User: The target is a ketosteroid isomerase-like protein from Actinomycetes.

Target sequence: MAELEATVRRMMTAFDQKDWDTIRTLTTEDAQGVDEVSRRWLRGAKEIDAYYAELSPLMGAISSELNDVHELDWGDTGLVTCWLEQDYEFDGRQQHVSSPTTVVLRKAEDQWQIALMHTIPLPEEE

Starting antibody Fv, with heavy (HC) and light (LC) chains each numbered sequentially: VH: EVQLVESGGGLVQPGRSLRLSCTASGFTISKYFMSWVRQAPGKGLEWVAEIVKHKDTIHTEYAESVKGRFTISRDDSKSIVYLQMNSLRTEDTALYYCTRDNRLQSGFFNGPAFYIDVWGKGTTVTVSS VL: DIQMTQSPSSVSASVGDRVTITCRASQSVLYALNWYQQKPGKAPKLLIYAASRLQSGVPSRFSGSGSGTDFTLTISSLQPEDFASYFCQQSRRGPITFGGGTKVEME

Predicted complex (target, then binder):
């Protein structure tokens, strides 16, 4: 069963390409996420889209990889867990982050959409 | 104890060179952006240069006022950051701080927030004829 | 470059006073705004990062607020050790830039 993983990989590819239109089609209207920098939940597509519009001018090249992907399909709800490895440029500064990641998906009209994406950015090991 | 200790400041004539050293202890410098920030007498703070090692590649950036004259470098085995200052001018007169940037990072969809969490004591550079 | 405008440039205050210092960015820095304290002859010390987060070991009488372009540092009840200069600093966009500073002096 690769449909859930494929949806998450399509989301990450769209993110790496800054393809916000594709991201919108892959996420639910009531999608949620956490911004750990501001310590607030972003609730709903409008808040999430507005947040990325403010960040987008600072984001350079992005490369995301998903490792150790596991999925559970519960019919109309799905769960994907993985390690998200990202290399990216933010305001000219090169970054690497490794994050255990949880994705909740909802199936509507035979299509999976992301309803929640939660990451735990870990510091580099000493 | 995390510490940064600068050395190498002094009095020099315009056009001459100095090399500043910053010795780090209590942490691994290879994981951080390391920077120089200066403070002219009676003036505010000015970022000068930064250096970070990403994998096997060194990345540096410089303030426009020093680009082409100053070079930041590092020796990870000695835990030292250097600032080579060439073609010094009177406006380079300042107390030079070595600094460590830390970051607050969120995952998938946002960038980090950077902040200076460690400052050295500073070393004074005076450029006058 | 993002210019950081701090006000006031100096404040005369007494122990126990509430002191408010403002910082304005020439363009949005979102939450990437830090506050530092500098005592005469000493290096700066981090107080607040990411607009409102208190650095470990900093007394709770210090607080930061704001986002975007307008930020405030507040000392709720000034203590004798708080007479110092205070600087804001943005870290959203290189080059990183500092405010001009606010000197808090004994009245």
């Amino acid at each position: 069963m690769a449909e859930l993983e494929a949806t998450v990989r399509r989301m990450m590819t769209a993110f790496d390409q800054k393809d916000w239109d594709t991201i919108r089609t892959l996420t639910t209207e009531d999608a949620q996420g956490v911004d750990e920098v501001s310590r607030r939940w972003l609730r709903g597509a409008k808040e999430i889209d507005a947040y990325y519009a403010e960040l987008s001018p600072l984001m350079g090249a992005i490369s995301s990889e998903l490792n150790d992907v596991h999925e559970l399909d519960w019919g109309d709800t799905g769960l994907v867990t993985c390690w998200l490895e990202q290399d990216y440029e933010f305001d000219g500064r090169q970054q690497h982050v490794s994050s255990p990641t949880t994705v909740v998906l909802r199936k509507a009209e035979d299509q999976w959409q992301i309803a929640l994406m939660h990451t735990i950015p870990l510091p580099e090991e000493e | 104890e995390v510490q940064l200790v600068e050395s190498g400041g002094g009095l020099v004539q315009p056009g001459r060179s100095l090399r500043l050293s910053c010795t780090a202890s209590g942490f691994t410098i290879s994981k951080y952006f390391m920077s120089w920030v200066r403070q002219a007498p009676g003036k505010g703070l000015e970022w000068v240069a930064e250096i970070v090692k990403h994998k096997d590649t060194i990345h540096t950036e410089y303030a426009e006022s020093v680009k082409g004259r100053f070079t930041i470098s590092r020796d990870d085995s000695k835990s030292i950051v250097y600032l080579q200052m060439n073609s010094l001018r009177t406006e380079d007169t300042a107390l030079y701080y070595c600094t460590r940037d830390n970051r607050l990072q969120s995952g998938f969809f946002n960038g980090p927030a950077f902040y200076i969490d460690v400052w050295g004591k500073g070393t004074t550079v005076t450029v006058s004829s | 470059d993002i210019q950081m405008t701090q006000s006031p440039s100096s404040v005369s205050a007494s122990v126990g006073d509430r002191v408010t210092i403002t910082c304005r960015a020439s363009q949005s820095v979102l939450y990437a705004l830090n506050w530092y304290q500098q005592k005469p002859g000493k290096a700066p010390k981090l107080l607040i990062y990411a607009a409102s987060r208190l650095q470990s070991g900093v007394p709770s009488r210090f607080s930061g607020s704001g986002s975007g372009t307008d930020f405030t540092l507040t000392i709720s009840s000034l203590q004798p050790e708080d007479f110092a200069s205070y600087f804001c600093q943005q870290s959203r966009r290189g080059p990183i830039t500092f405010g001009g500073g606010t000197k808090v002096e004994m009245e």

Advisor: All structures and outcomes here are computed predictions, untested by experiment.

User: What does HC P112R with LC Y31F/G94A do?

Advisor: It ranks far worse than the start. Originally, HC P112 rests against target Y88, F90 and Q95, LC Y31 meets target S38, and the LC G94 backbone hydrogen-bonds to target D91. Replacing proline and glycine may reshape the loops, but the mutant has no reliable pose to confirm this.

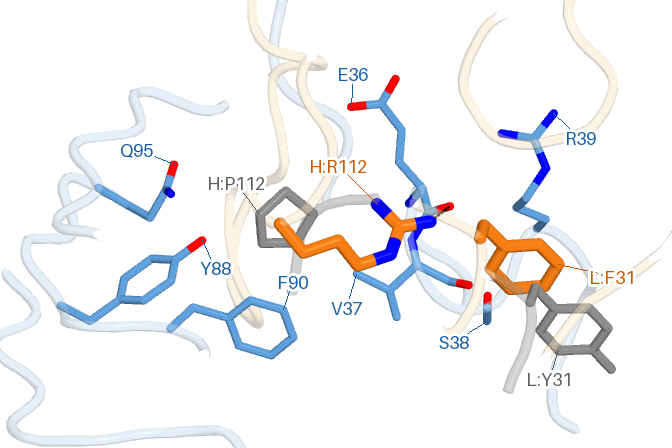
HC P112R and LC Y31F near target S38, Y88 and F90, with old side chains gray, new ones orange and target residues blue. Only one of the repeated predictions is pictured each time, with dashes for its possible hydrogen bonds; a bond that most other predictions lack is treated as absent in the text.

User: And HC G107M/F114S?

Advisor: Predicted binding is much weaker, and the antibody's placement is uncertain. HC G107 originally grazes target Q86, S99, T119 and P121, where methionine may be crowded. Serine also removes the HC F114 ring that lies against target R93 and Q95.

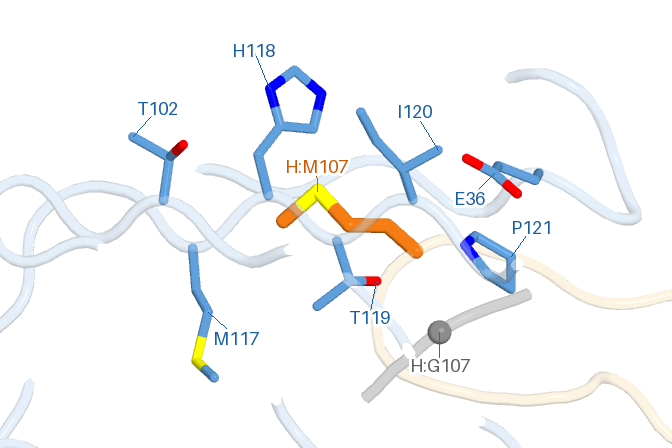
HC G107M, overlaid on the earlier pose, near target M117, T119 and P121.

User: How about HC H54R with LC R93S?

Advisor: This pair comes out far behind in the prediction. In the start, HC H54 touches target Q94, while LC R93 touches target L58 and D91. With no dependable model of the new contacts, the cause stays open.

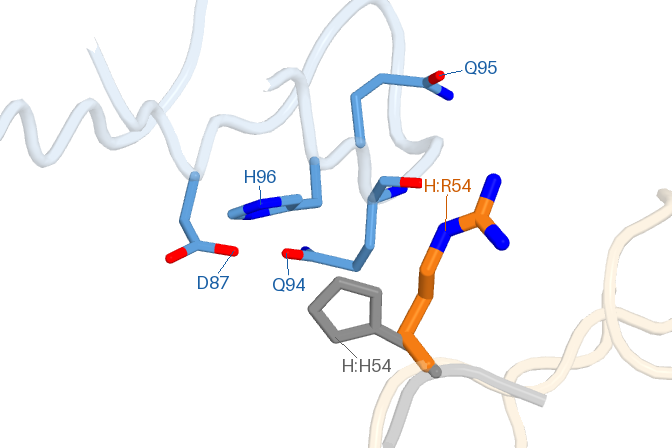
HC H54R, overlaid on the earlier pose, near target D87, Q94 and H96.

User: What happens with HC S106R and LC A50Y?

Advisor: The mutant underperforms badly in silico. Both original residues are small and only brush target V37, with HC S106 also near target E36 and P121. Two bulky replacements may not fit, though no clear pose emerges.

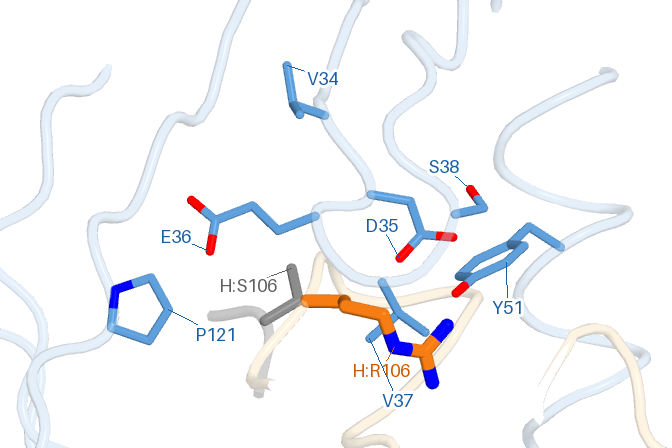
HC S106R, overlaid on the earlier pose, near target E36, V37 and P121.

User: What about HC E50R/Q105Y with LC R93Y?

Advisor: It ranks worse. HC E50 originally forms a salt bridge with target R93, so arginine plausibly turns attraction into repulsion. The tyrosines could also disturb packing, on target V97 and P121 for HC Q105 and on target L58 and D91 for LC R93. The new arrangement is unresolved.

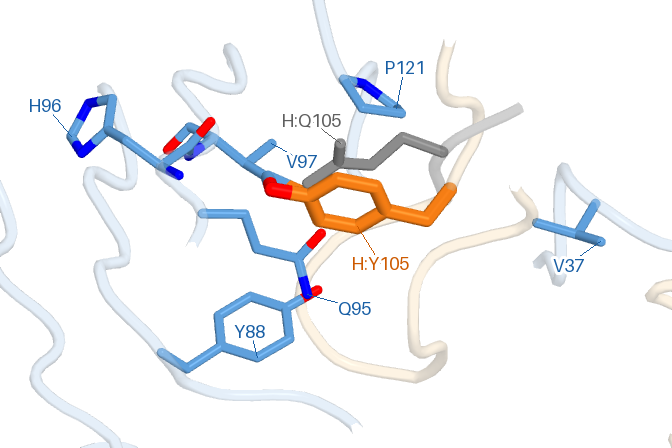
HC Q105Y near target Y88, V97 and P121.

User: How does HC N110E with LC L30H/Y31Q fare?

Advisor: It is expected to be a much weaker binder. HC N110 originally hydrogen-bonds to target D35, which could repel a glutamate. LC L30, against target E54 and L55, and LC Y31, against target S38, both become more polar. No trustworthy pose is available to test either explanation.

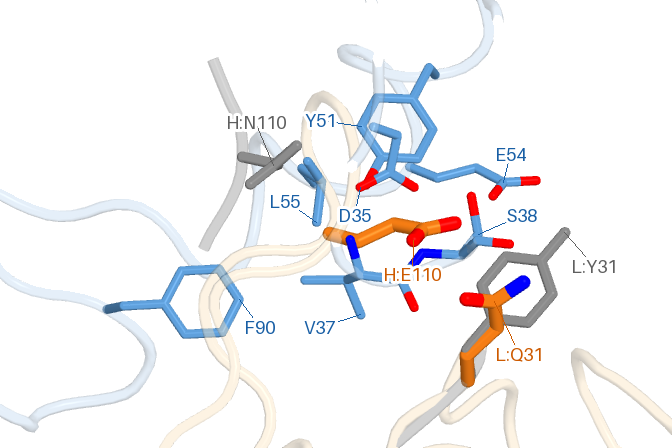
HC N110E and LC Y31Q, overlaid on the earlier pose, near target D35, S38 and Y51.

User: And LC Y31S/R92E?

Advisor: That ranks far worse, leaving the start as the running best. Serine removes the ring beside target S38. LC R92 touches target L58 and donates a hydrogen bond to the target E54 backbone, which glutamate cannot do. Either loss may matter, but the mutant cannot be placed reliably.

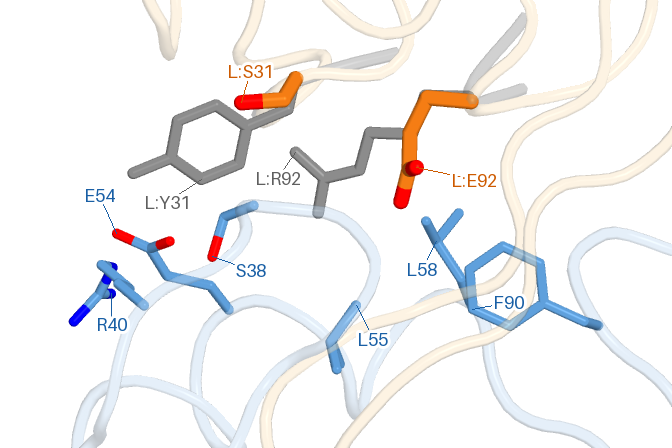
LC Y31S/R92E, overlaid on the earlier pose, near target S38, E54 and L58.

User: What comes of HC F108L/G111Y with LC R53W?

Advisor: It comes out far ahead in the prediction and becomes the running best. Where HC G111 hardly reached the target, tyrosine packs against V37, Y51, L55 and F90. HC L108 keeps target M117 and gains G33, giving up the phenylalanine's contacts with M11, M12, F15 and L84. LC W53 retains the hydrogen bond to the target E36 backbone without putting a positive charge beside target R39.

Filling a largely hydrophobic space with tyrosine is a likely contributor, but the three mutations arrive together, so none can take sole credit.

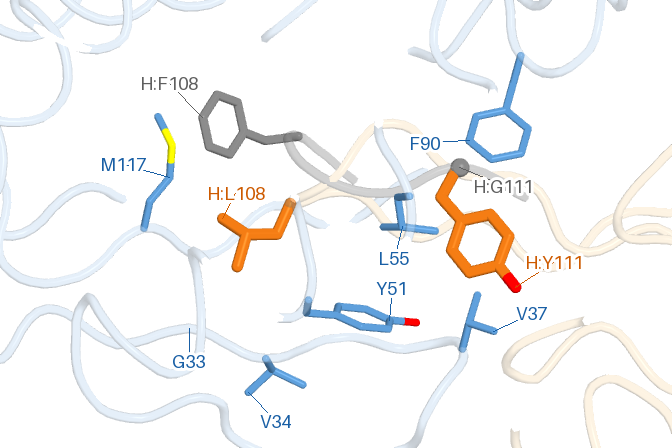
HC F108L/G111Y among target G33, V37, Y51, L55, F90 and M117.

User: On that background, what about HC L104K/G107K with LC R93Q?

Advisor: Predicted binding is far weaker. All three positions keep their contacts, and HC K107 even adds packing on target T119 and P121. Nearby, however, HC Q105 loses target Y88 and HC N110 loses a hydrogen bond to target Q86. Accommodating charged lysines may strain the loop, though the contacts only partly explain so large a drop.

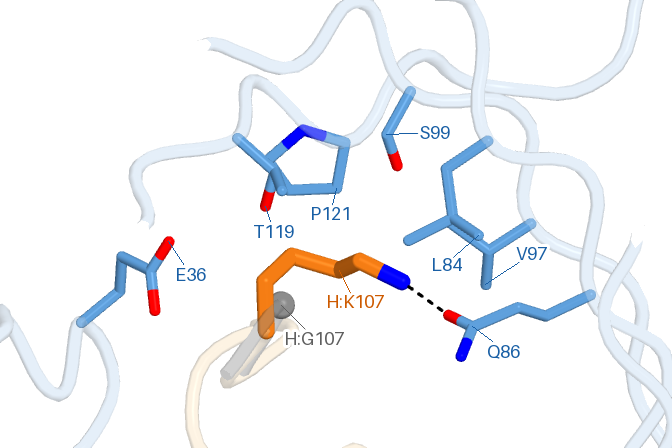
HC G107K near target E36, Q86, T119 and P121.

User: And HC F109L/F114W with LC Y31R?

Advisor: This falls far behind the running best in the prediction. HC F109 sits among target D35, L42, I48, Y51, Y52 and L55, a pocket leucine may fill poorly. The mutations also alter the residues facing target R93 (HC F114) and target S38 and Y51 (LC Y31). The resulting pose is too uncertain to interpret.

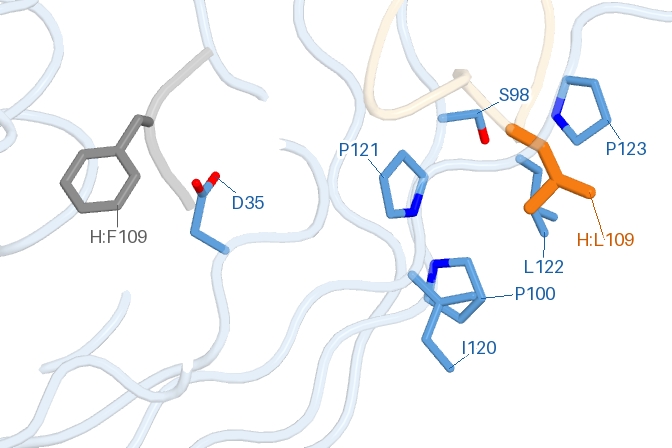
HC F109L, overlaid on the earlier pose, with target D35, P100 and P121.

User: What if LC Y31R is paired with HC F33Y?

Advisor: The pair underperforms in silico. HC Y33 stays on target R93 and adds a hydrogen bond to the target Q94 backbone. LC R31 keeps target S38 but trades Y51 for packing and a backbone hydrogen bond at V37, while HC F109 loses target D35. Those losses, or the added positive charge, may outweigh the new bonds.

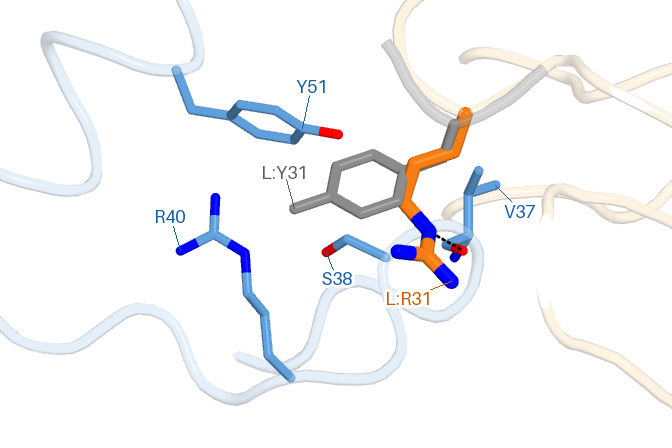
LC Y31R near target V37, S38, R40 and Y51.

User: And HC F33Y with LC Y31E/R92M?

Advisor: It ranks about the same, so the running best stays. HC Y33 again bonds to the target Q94 backbone. LC E31 hydrogen-bonds to target Y51 but sits near the like charge of target D35. LC M92 keeps target L58 and loses the bond to target E54, which gains one from LC S28. Gains and costs appear to cancel.

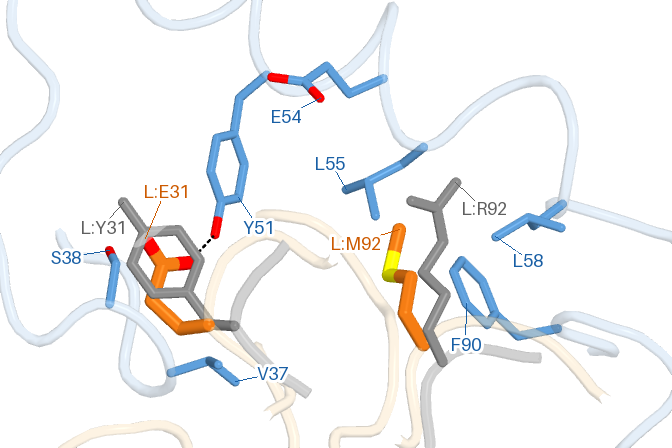
LC Y31E/R92M near target S38, Y51, E54 and L58.

User: What does HC F33W with LC R92K change?

Advisor: Predicted binding is essentially unchanged, and neither mutation is kept. HC W33 lies against target R93 as phenylalanine did. LC K92 still touches target L58 but drops the hydrogen bond to the target E54 backbone, suggesting that bond is dispensable here.

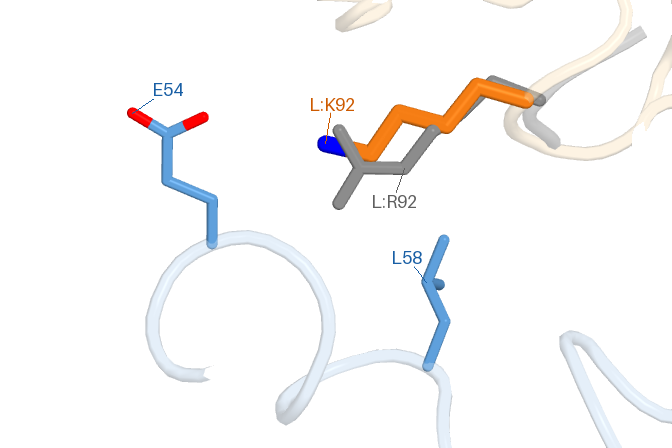
LC R92K beside target E54 and L58.

User: How about LC S91D/I96S?

Advisor: This mutant outperforms the running best in silico, and both mutations carry forward. LC S91 had no stable target contact, whereas aspartate forms a salt bridge with target R93, already the partner of HC E50. LC position 96 makes no lasting contact before or after. The salt bridge is the likelier explanation, although an indirect effect of LC I96S remains possible.

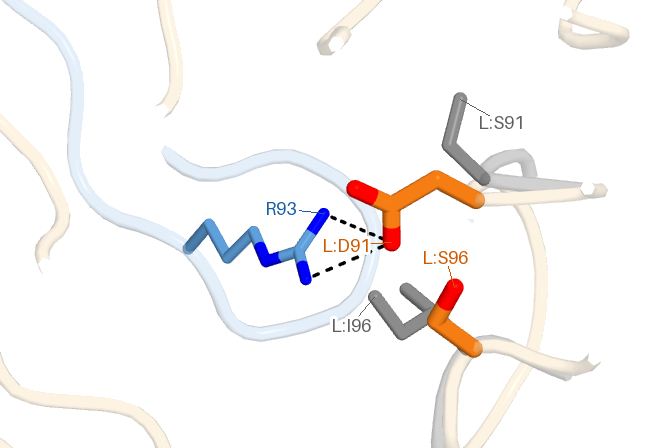
LC S91D/I96S with target R93.

User: What about HC V52N/R103V with LC W53R?

Advisor: It ranks better and becomes the running best, though the contacts do not explain why. HC N52 only skims target Q94. HC V103 gives up arginine's hydrogen bonds to target Q95 and the H96 backbone, plus a salt bridge with target E124. LC R53, the starting residue, again sits beside the like charge of target R39. That suggests tryptophan was not essential to the earlier gain.

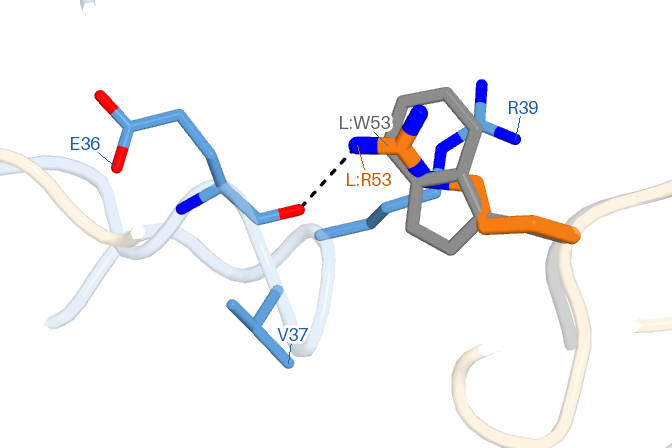
LC W53R near target E36, V37 and R39.

User: And HC F109M/P112M?

Advisor: It is expected to be a weaker binder. HC M112 extends beyond target F90 to Y88, R93 and Q95, but HC M109 loses target I48 and L55, and HC Y111 loses its hydrogen bond and packing with target D35. Flexible methionines may hold the loop less well than an aromatic ring and a proline.

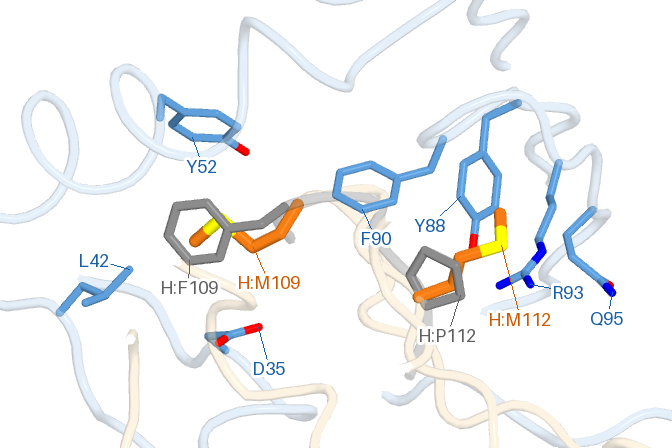
HC F109M/P112M near target L42, Y52, Y88 and F90.

User: How does HC K31R/T57K/F109Y do?

Advisor: It comes out about level in the prediction and is not adopted. HC Y109 keeps most of phenylalanine's packing and hydrogen-bonds to the target I48 backbone, so the pocket seems to accept either ring. HC R31 exchanges a bond to the target E125 backbone for a salt bridge with E124 and contact with E126. HC K57 has no steady partner, where threonine grazed target Q94.

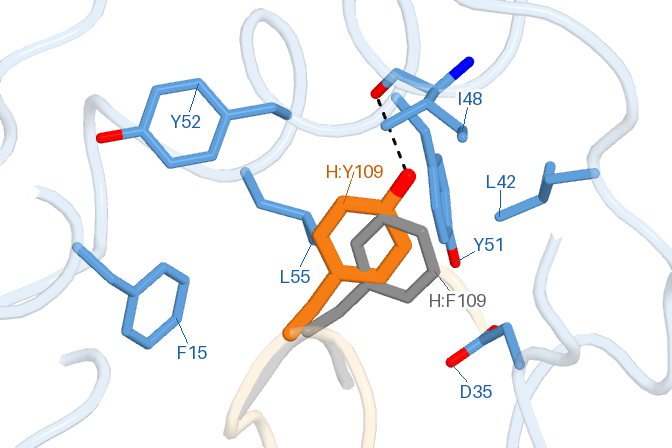
HC F109Y among target L42, I48, Y51, Y52 and L55.

User: Which design is best overall?

Advisor: The one carrying HC V52N/R103V/F108L/G111Y and LC S91D/I96S, with LC position 53 back to arginine. It ranks far better than the start, and its interface is modelled with confidence.

Final sequence: VH: EVQLVESGGGLVQPGRSLRLSCTASGFTISKYFMSWVRQAPGKGLEWVAEINKHKDTIHTEYAESVKGRFTISRDDSKSIVYLQMNSLRTEDTALYYCTRDNVLQSGLFNYPAFYIDVWGKGTTVTVSS VL: DIQMTQSPSSVSASVGDRVTITCRASQSVLYALNWYQQKPGKAPKLLIYAASRLQSGVPSRFSGSGSGTDFTLTISSLQPEDFASYFCQQDRRGPSTFGGGTKVEME

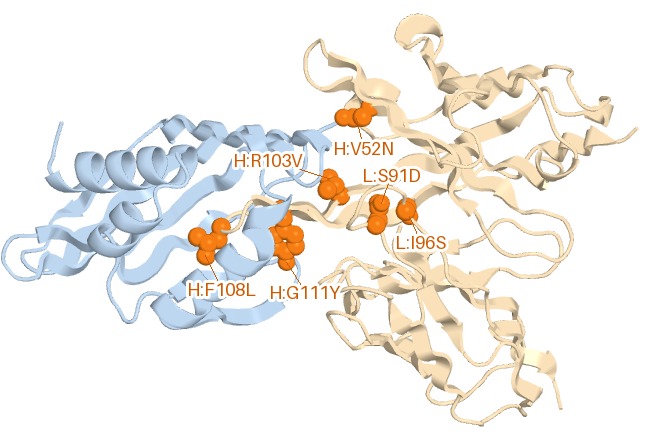
The whole final complex, with the target pale blue, the binder pale orange and side chains that differ from the start as orange spheres.

User: What does this target want from a binder?

Advisor: The predictions favor a third HC binding loop that fills the target's hydrophobic surfaces. That means leucine at HC 108 against target G33 and M117, an aromatic ring at HC 109 among target L42, I48, Y51 and Y52, and tyrosine at HC 111 against target V37, L55 and F90, hydrogen-bonding to D35 and Y51. They also favor surrounding target R93 with acids, HC E50 and LC D91, and with rings at HC 33 and 114.

HC 33 tolerates other aromatics, and LC 92 accepts methionine or lysine against target L58. The predictions favor keeping HC S106 and G107 small, HC N110 neutral and HC P112 a proline. They argue against nonaromatic residues at HC 109, positive charge at HC 50 or LC 31, and negative charge at LC 92. Because every mutant combines changes, each preference remains an inference.